# Mutational analysis of a nanobody designed against the ribonuclease P protein component

The target is the ribonuclease P protein component from an Actinomycetes bacterium.

Target sequence: MPRTLRLTSSRDFARILRSGSRGSSALITCVALPADPARAARVGFAVGTSVGNAVKRNRARRLLREAVRATCIKPGTDVVLVGKPAIAGSSLADVRSALDAALERAGVSC

Starting nanobody, numbered sequentially along the chain: EVQLVESGGGVVQPGGSLRLSCVASRITISDYDMAWYRQTPGNQRDWLATITPHGYPVYADSVKGRFTVSRDNAKNTVYLQMNSLRPEDTALYYCRDLYDDYWGQGTLVTVSS

All structures and changes in binding are computational predictions, not measurements.

1. The mutation Tyr32→His, in CDR1 of the nanobody, is predicted to bind better. The tyrosine rests against target Pro2, whereas the smaller histidine only grazes target Arg3. Neighbouring binder Asp31 gains contact with target Met1, plus a salt bridge and a main-chain hydrogen bond to Arg3, while binder His54 leaves target Thr71. The benefit may therefore be indirect. This design becomes the template, the basis for subsequent mutations.

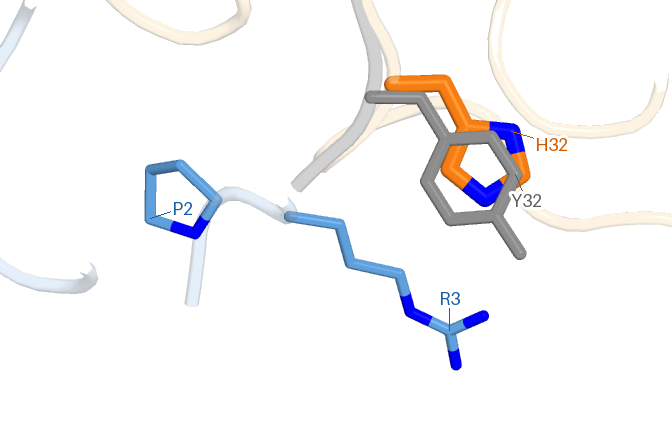
Tyr32→His beside target Pro2 and Arg3, with the old side chain in gray, the new in orange and target residues in blue. Each close-up shows one of several predicted models, with close polar atoms joined by dashes; the text counts only contacts that most of the models share.

2. With Asp31→Tyr, the design ranks better than the template. Position 31 gives up its salt bridge and packing with target Arg3, but keeps the main-chain hydrogen bond and still lies against Met1 and Pro2. An aromatic ring may suit these nonpolar residues, although the contacts alone do not explain the gain. Tyr31 joins His32 in the template.

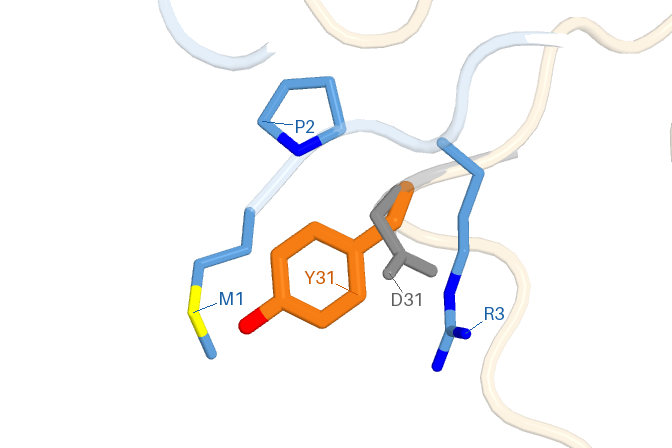
Asp31→Tyr with target Met1, Pro2 and Arg3.

3. Leu98→Gly, in CDR3, is expected to hurt greatly. Leucine leans on target Arg39, while glycine, lacking a side chain, only skims the loop from Ala38 to Ala40. Binder Thr50 gains a hydrogen bond to the backbone of target Pro37, which apparently cannot offset the lost packing. The template keeps Leu98.

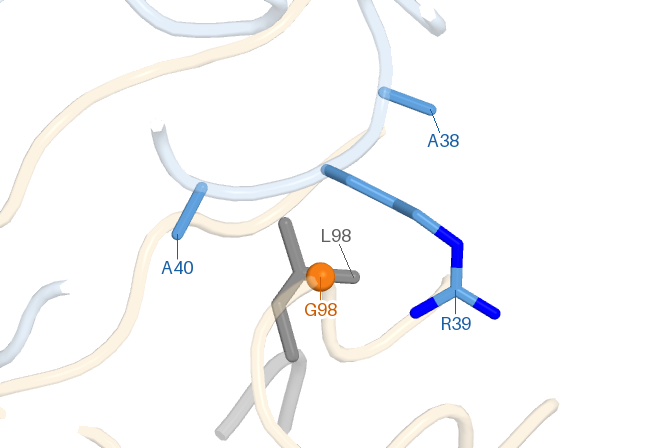
Leu98→Gly with target Ala38, Arg39 and Ala40.

4. Combining Asp33→Tyr, Leu98→Gly and Tyr99→Asn gives a far better predicted binder. In CDR1, Tyr33 retains the aspartate's contact with target Ala40, reaches Pro75 and hydrogen-bonds to the Ile73 backbone. Gly98 exchanges packing on target Arg39 for a main-chain hydrogen bond with Ala40. Asn99 bonds to the backbone of target Arg3, replacing the tyrosine's contacts with Arg3 and Leu5. Among other adjustments, binder Ala35 and Tyr37 settle against target Ala38. Smaller CDR3 residues may let the target loop approach more closely, but no mutation can be credited alone. All three enter the template.

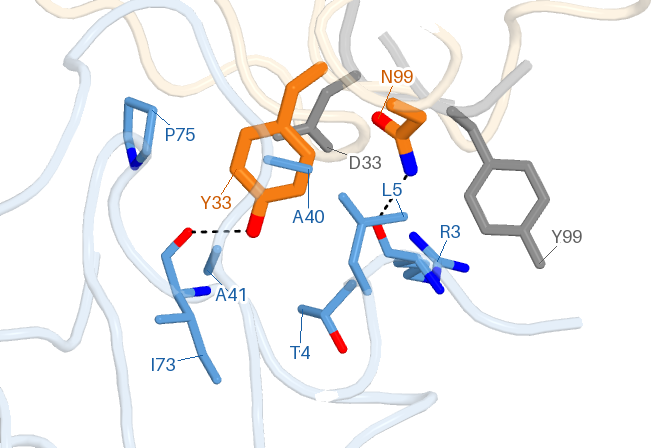
Asp33→Tyr and Tyr99→Asn with target Arg3, Leu5, Ala40, Ile73 and Pro75.

5. The design carrying Tyr33→Ile, Gly98→Lys and Asn99→Ile ranks far worse and is set aside. It cannot be placed reliably on the target, so its contacts are unknown. In the template, each replaced residue hydrogen-bonds to the target backbone. Isoleucine side chains cannot do this, and lysine may crowd the approach to target Ala40.

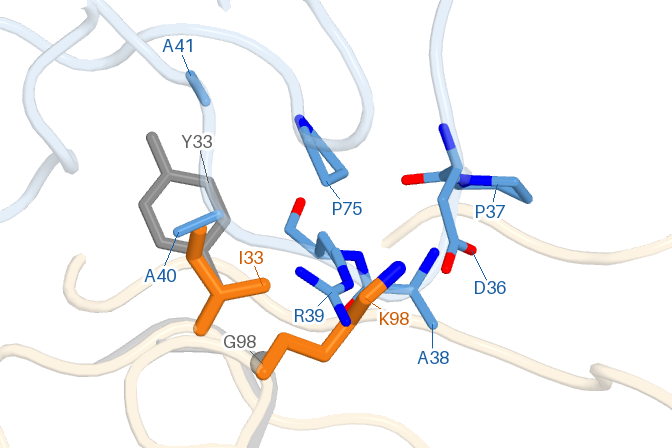
Tyr33→Ile and Gly98→Lys, overlaid on the template pose, with target Asp36 to Ala41 and Pro75.

6. Tyr33→Ile alone is predicted to bind much worse. The short, branched side chain sits on target Ala38, Arg39 and Ala40, without the tyrosine's Pro75 contact or Ile73 hydrogen bond. The nanobody shifts, and its Tyr31 loses target Met1 and Arg3. Hydrophobicity alone seems insufficient at position 33, and the template retains tyrosine.

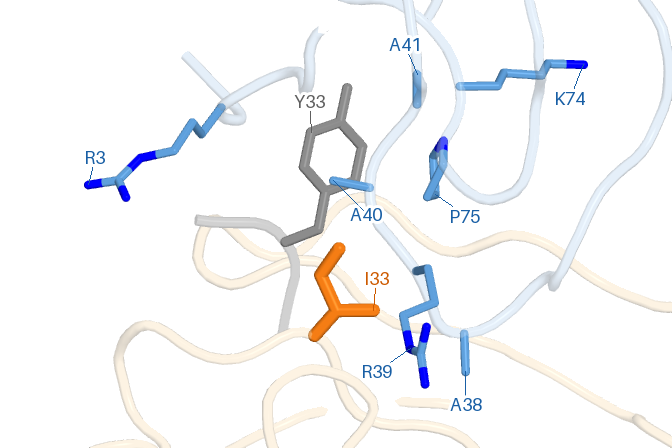
Tyr33→Ile with target Ala38 to Ala41, Lys74 and Pro75.

7. Together, Tyr56→Phe, Arg96→Thr and Asn99→Arg make a far poorer predicted binder. The pose changes, moving CDR2 position 56 from target Lys74 and Cys110 to Phe13, Ala46 and Val47. Salt bridges from binder Arg96 to target Asp36 and from binder Asp101 to target Arg39 disappear. Position 99 loses its bond to target Arg3 and brings a positive charge near target Arg22. Lost polar anchors may underlie the displacement, and the template stands.

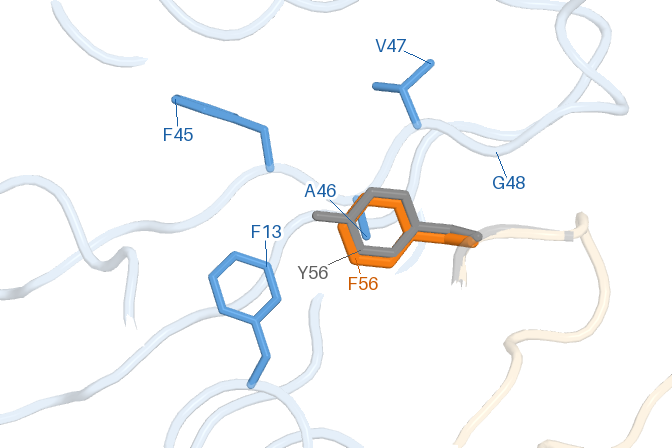
Tyr56→Phe with target Phe13 and Phe45 to Gly48, the earlier binder overlaid on the new pose.

8. Tyr33→Val, Pro53→Ile and Gly98→Asn are jointly expected to hurt severely, and none is kept. No dependable complex emerges. Valine cannot reproduce the tyrosine's bond to target Ile73, replacing proline may loosen CDR2 where it meets target Arg3, and asparagine adds bulk beside target Ala40. Their separate effects are unresolved.

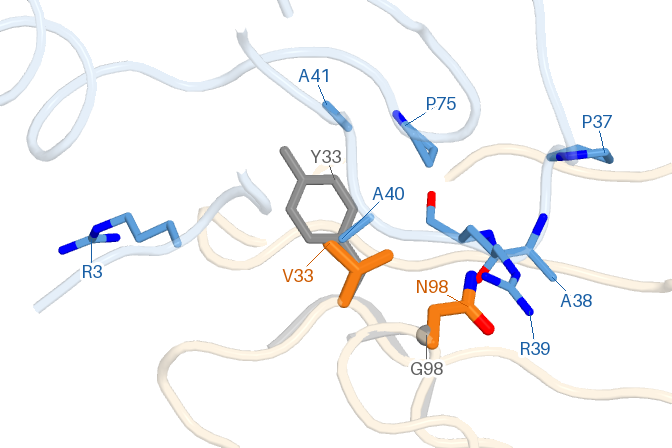
Tyr33→Val and Gly98→Asn, overlaid on the template pose, with target Pro37 to Ala41 and Pro75.

9. Tyr56→Asp ranks worse than the template. Tyrosine lies along both Lys74 and Cys110 of the target, whereas aspartate keeps only Cys110. Although a carboxylate could in principle pair with lysine, no salt bridge appears, suggesting that this site rewards a broad packing surface over complementary charge. Tyr56 stays.

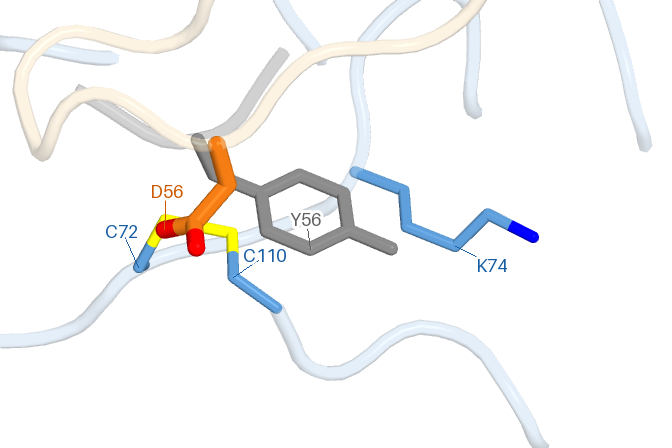
Tyr56→Asp with target Cys72, Lys74 and Cys110.

10. A design with Tyr31→Met, Tyr33→Lys and Asn99→Thr is predicted to bind far worse and is not adopted. Its placement is too uncertain to yield contacts. Lysine would put a flexible, charged chain where a ring meets target Ala40 and Pro75, a plausible liability, though the mutations near target Arg3 may also contribute.

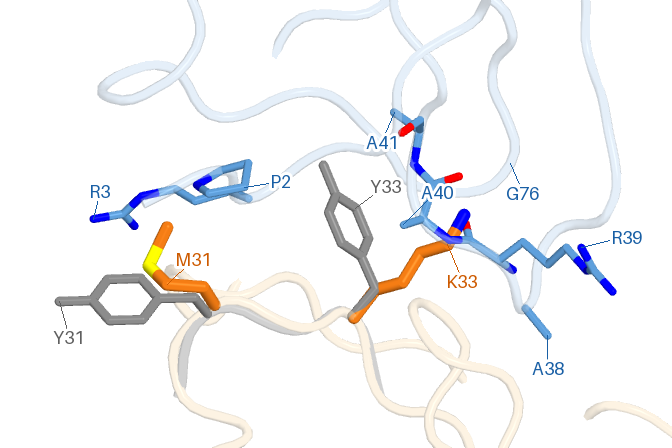
Tyr33→Lys and Tyr31→Met, overlaid on the template pose, with target Pro2, Arg3 and Ala38 to Ala41.

11. Introducing Tyr33→Leu, Pro53→Arg and Tyr56→Ser yields a much poorer predicted binder, with no trustworthy pose. Leucine lacks a group to bond with target Ile73, arginine could repel target Arg3, and serine offers little surface to target Lys74 and Cys110. These remain inferences from the template, which is unchanged.

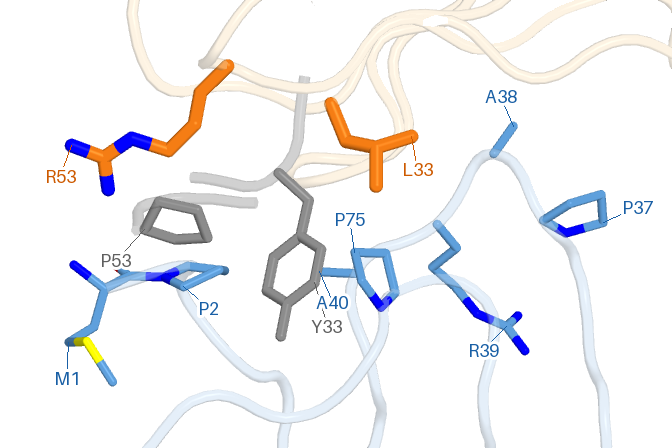
Tyr33→Leu and Pro53→Arg with target Met1, Pro2, Pro37 to Ala40 and Pro75.

12. The reversion Tyr31→Asp ranks about the same as the template. Aspartate loses target Met1 but still touches Arg3 and adds a main-chain hydrogen bond to it, while binder Asp100 forms a salt bridge with that arginine. These exchanges may balance, so the earlier advantage of tyrosine seems to depend on the surrounding sequence. Tyr31 is retained.

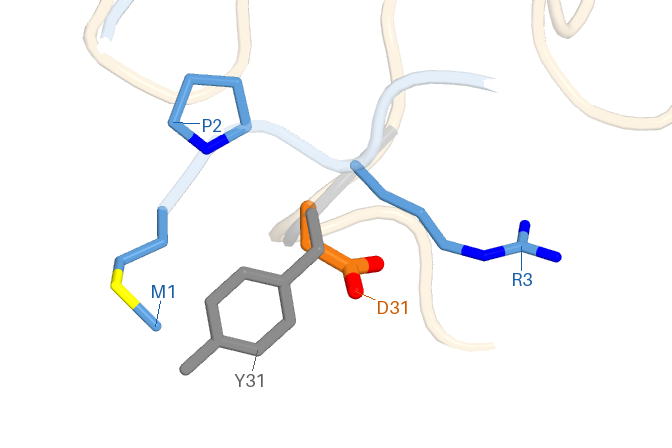
Tyr31→Asp with target Met1, Pro2 and Arg3.

13. Tyr33→Phe is expected to hurt substantially. The ring still meets target Ala40 and Pro75 and now touches Arg39, but the hydrogen bond to Ile73 is gone. The nanobody moves, separating its Trp47 from target Ala38 and its Thr52 from target Cys72. Because only the hydroxyl is removed, this suggests that its bond helps hold the interface in register. The template keeps Tyr33.

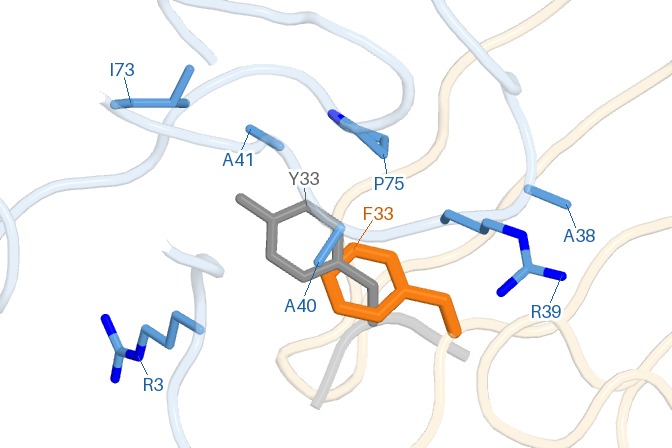
Tyr33→Phe with target Arg39, Ala40, Ile73 and Pro75.

14. Asp101→Leu, in CDR3, leaves predicted binding essentially unchanged. Leucine rests against target Arg39 in place of the aspartate's salt bridge, and the bridge between binder Arg96 and target Asp36 also lapses. Nonpolar contact may compensate, or these charge pairs may contribute little. The mutation is not carried forward.

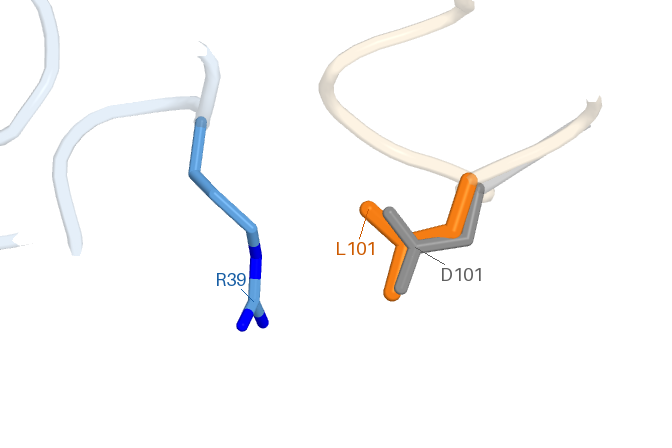
Asp101→Leu with target Arg39.

15. With Thr52→Asp, Tyr56→Trp and Asp101→Glu, the design ranks far worse and is dropped. No credible binding geometry is available to explain why. Aspartate brings charge to where threonine touches target Cys72, tryptophan may be too large beside target Lys74 and Cys110, and glutamate lengthens the partner of target Arg39.

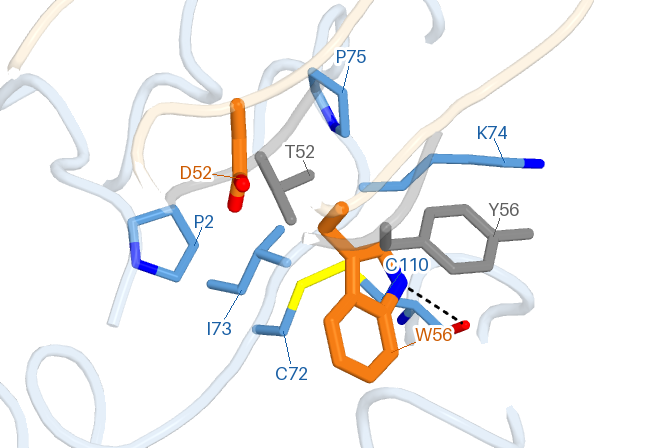
Tyr56→Trp and Thr52→Asp with target Cys72 to Pro75 and Cys110.

16. The Gly98→Asp design is predicted to bind far worse, and its position on the target is uncertain. In the template, glycine bonds through its main chain to target Ala40. An aspartate side chain could obstruct this close approach or bury a charge, despite the nearby positive Arg39 of the target. Gly98 remains.

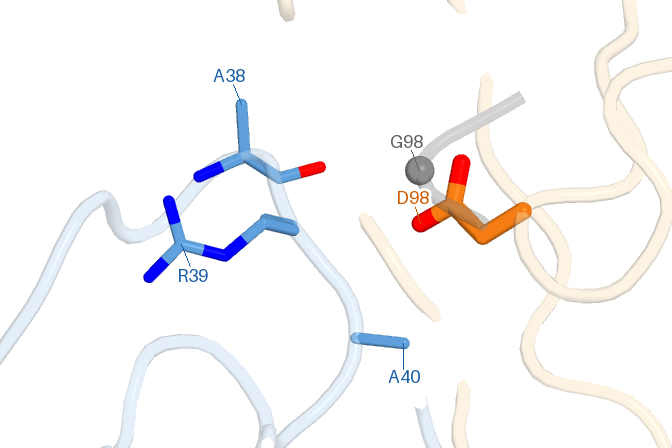
Gly98→Asp with target Ala38, Arg39 and Ala40.

17. Tyr31→Ile is expected to make little difference. Isoleucine contacts target Pro2 and Arg3, where tyrosine contacts Met1 and Arg3. The target's N-terminus thus appears to accommodate quite different side chains, perhaps because a chain end can adjust. The template stays as it is.

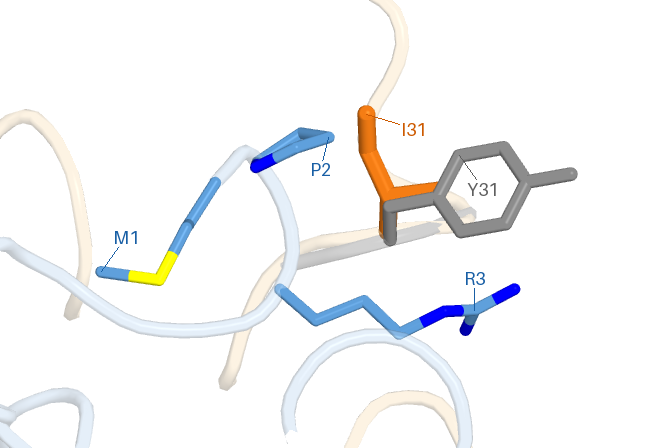
Tyr31→Ile with target Met1, Pro2 and Arg3.

18. Tyr33→Asn, Arg96→Gln and Gly98→Ala produce a far poorer predicted binder, which lacks a well-defined pose and is not kept. Asparagine is probably too short to span target Ala40, Pro75 and Ile73, glutamine cannot form a salt bridge with target Asp36, and even a methyl group at position 98 might crowd the target loop.

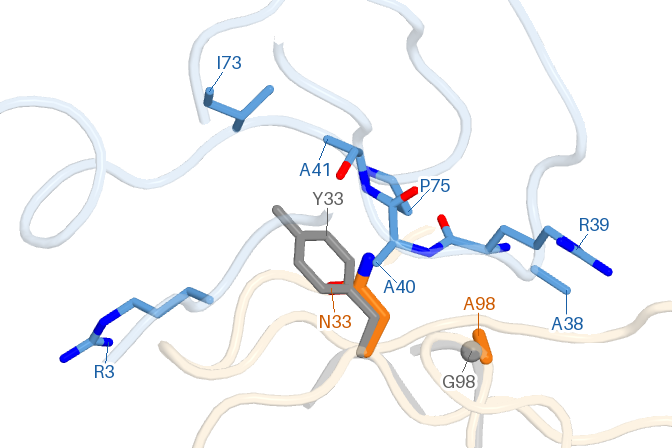
Tyr33→Asn and Gly98→Ala, overlaid on the template pose, with target Ala38 to Ala41, Ile73 and Pro75.

19. The combination of Tyr31→Asp, Tyr33→Ile and Tyr56→Ile ranks far worse, leaving the template in place. Asp31 makes no lasting contact, Ile33 reaches only target Ala38 to Ala40, and Ile56 trades target Lys74 for Cys72. As the nanobody shifts, its Tyr37, Trp47 and Thr50 lose target Ala38. Tyr33→Ile, very damaging on its own, could account for much of this.

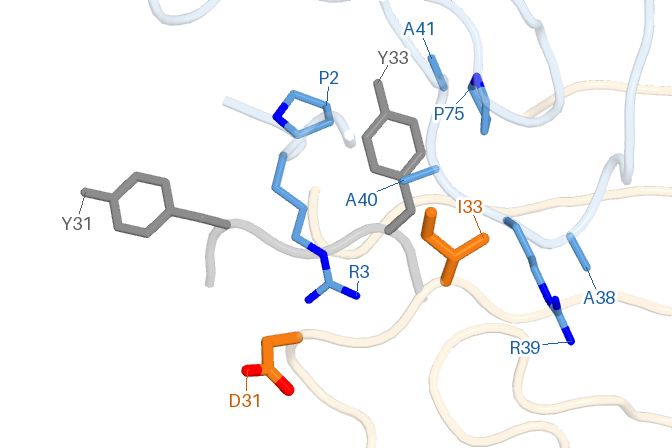
Tyr33→Ile and Tyr31→Asp with target Pro2, Arg3, Ala38 to Ala41 and Pro75.

The best design overall is design 4, which carries Asp31→Tyr, Tyr32→His, Asp33→Tyr, Leu98→Gly and Tyr99→Asn. It is predicted to bind far better than the starting nanobody, and its interface is modelled with confidence.

Final sequence: EVQLVESGGGVVQPGGSLRLSCVASRITISYHYMAWYRQTPGNQRDWLATITPHGYPVYADSVKGRFTVSRDNAKNTVYLQMNSLRPEDTALYYCRDGNDDYWGQGTLVTVSS

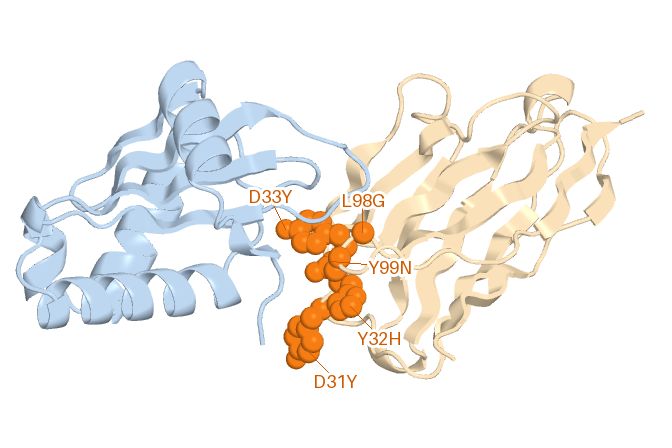
The final complex, with the target in pale blue, the binder in pale orange and side chains that differ from the start as orange spheres.

The predictions favor a binder that fits closely against this target's loops and hydrogen-bonds to their backbone. The clearest preference is for tyrosine at binder position 33, with its ring on target Ala40 and Pro75 and its hydroxyl bonded to Ile73. Glycine at position 98 is favored in the company of Tyr33 and Asn99, although it hurts when introduced without them. Asn99 bonds to the backbone of target Arg3, but its individual contribution is untested.

Around this centre, binder Ala35, Tyr37, Trp47 and Thr50 surround target Ala38, binder Thr52 and His54 meet target Cys72, and the ring of binder Tyr56 covers target Lys74 and Cys110. Binder position 31 accepts tyrosine, aspartate or isoleucine, and position 101 accepts aspartate or leucine. The predictions argue against replacing Tyr33, even with phenylalanine, and against placing aspartate at position 56 or 98 merely because a positive target residue lies nearby.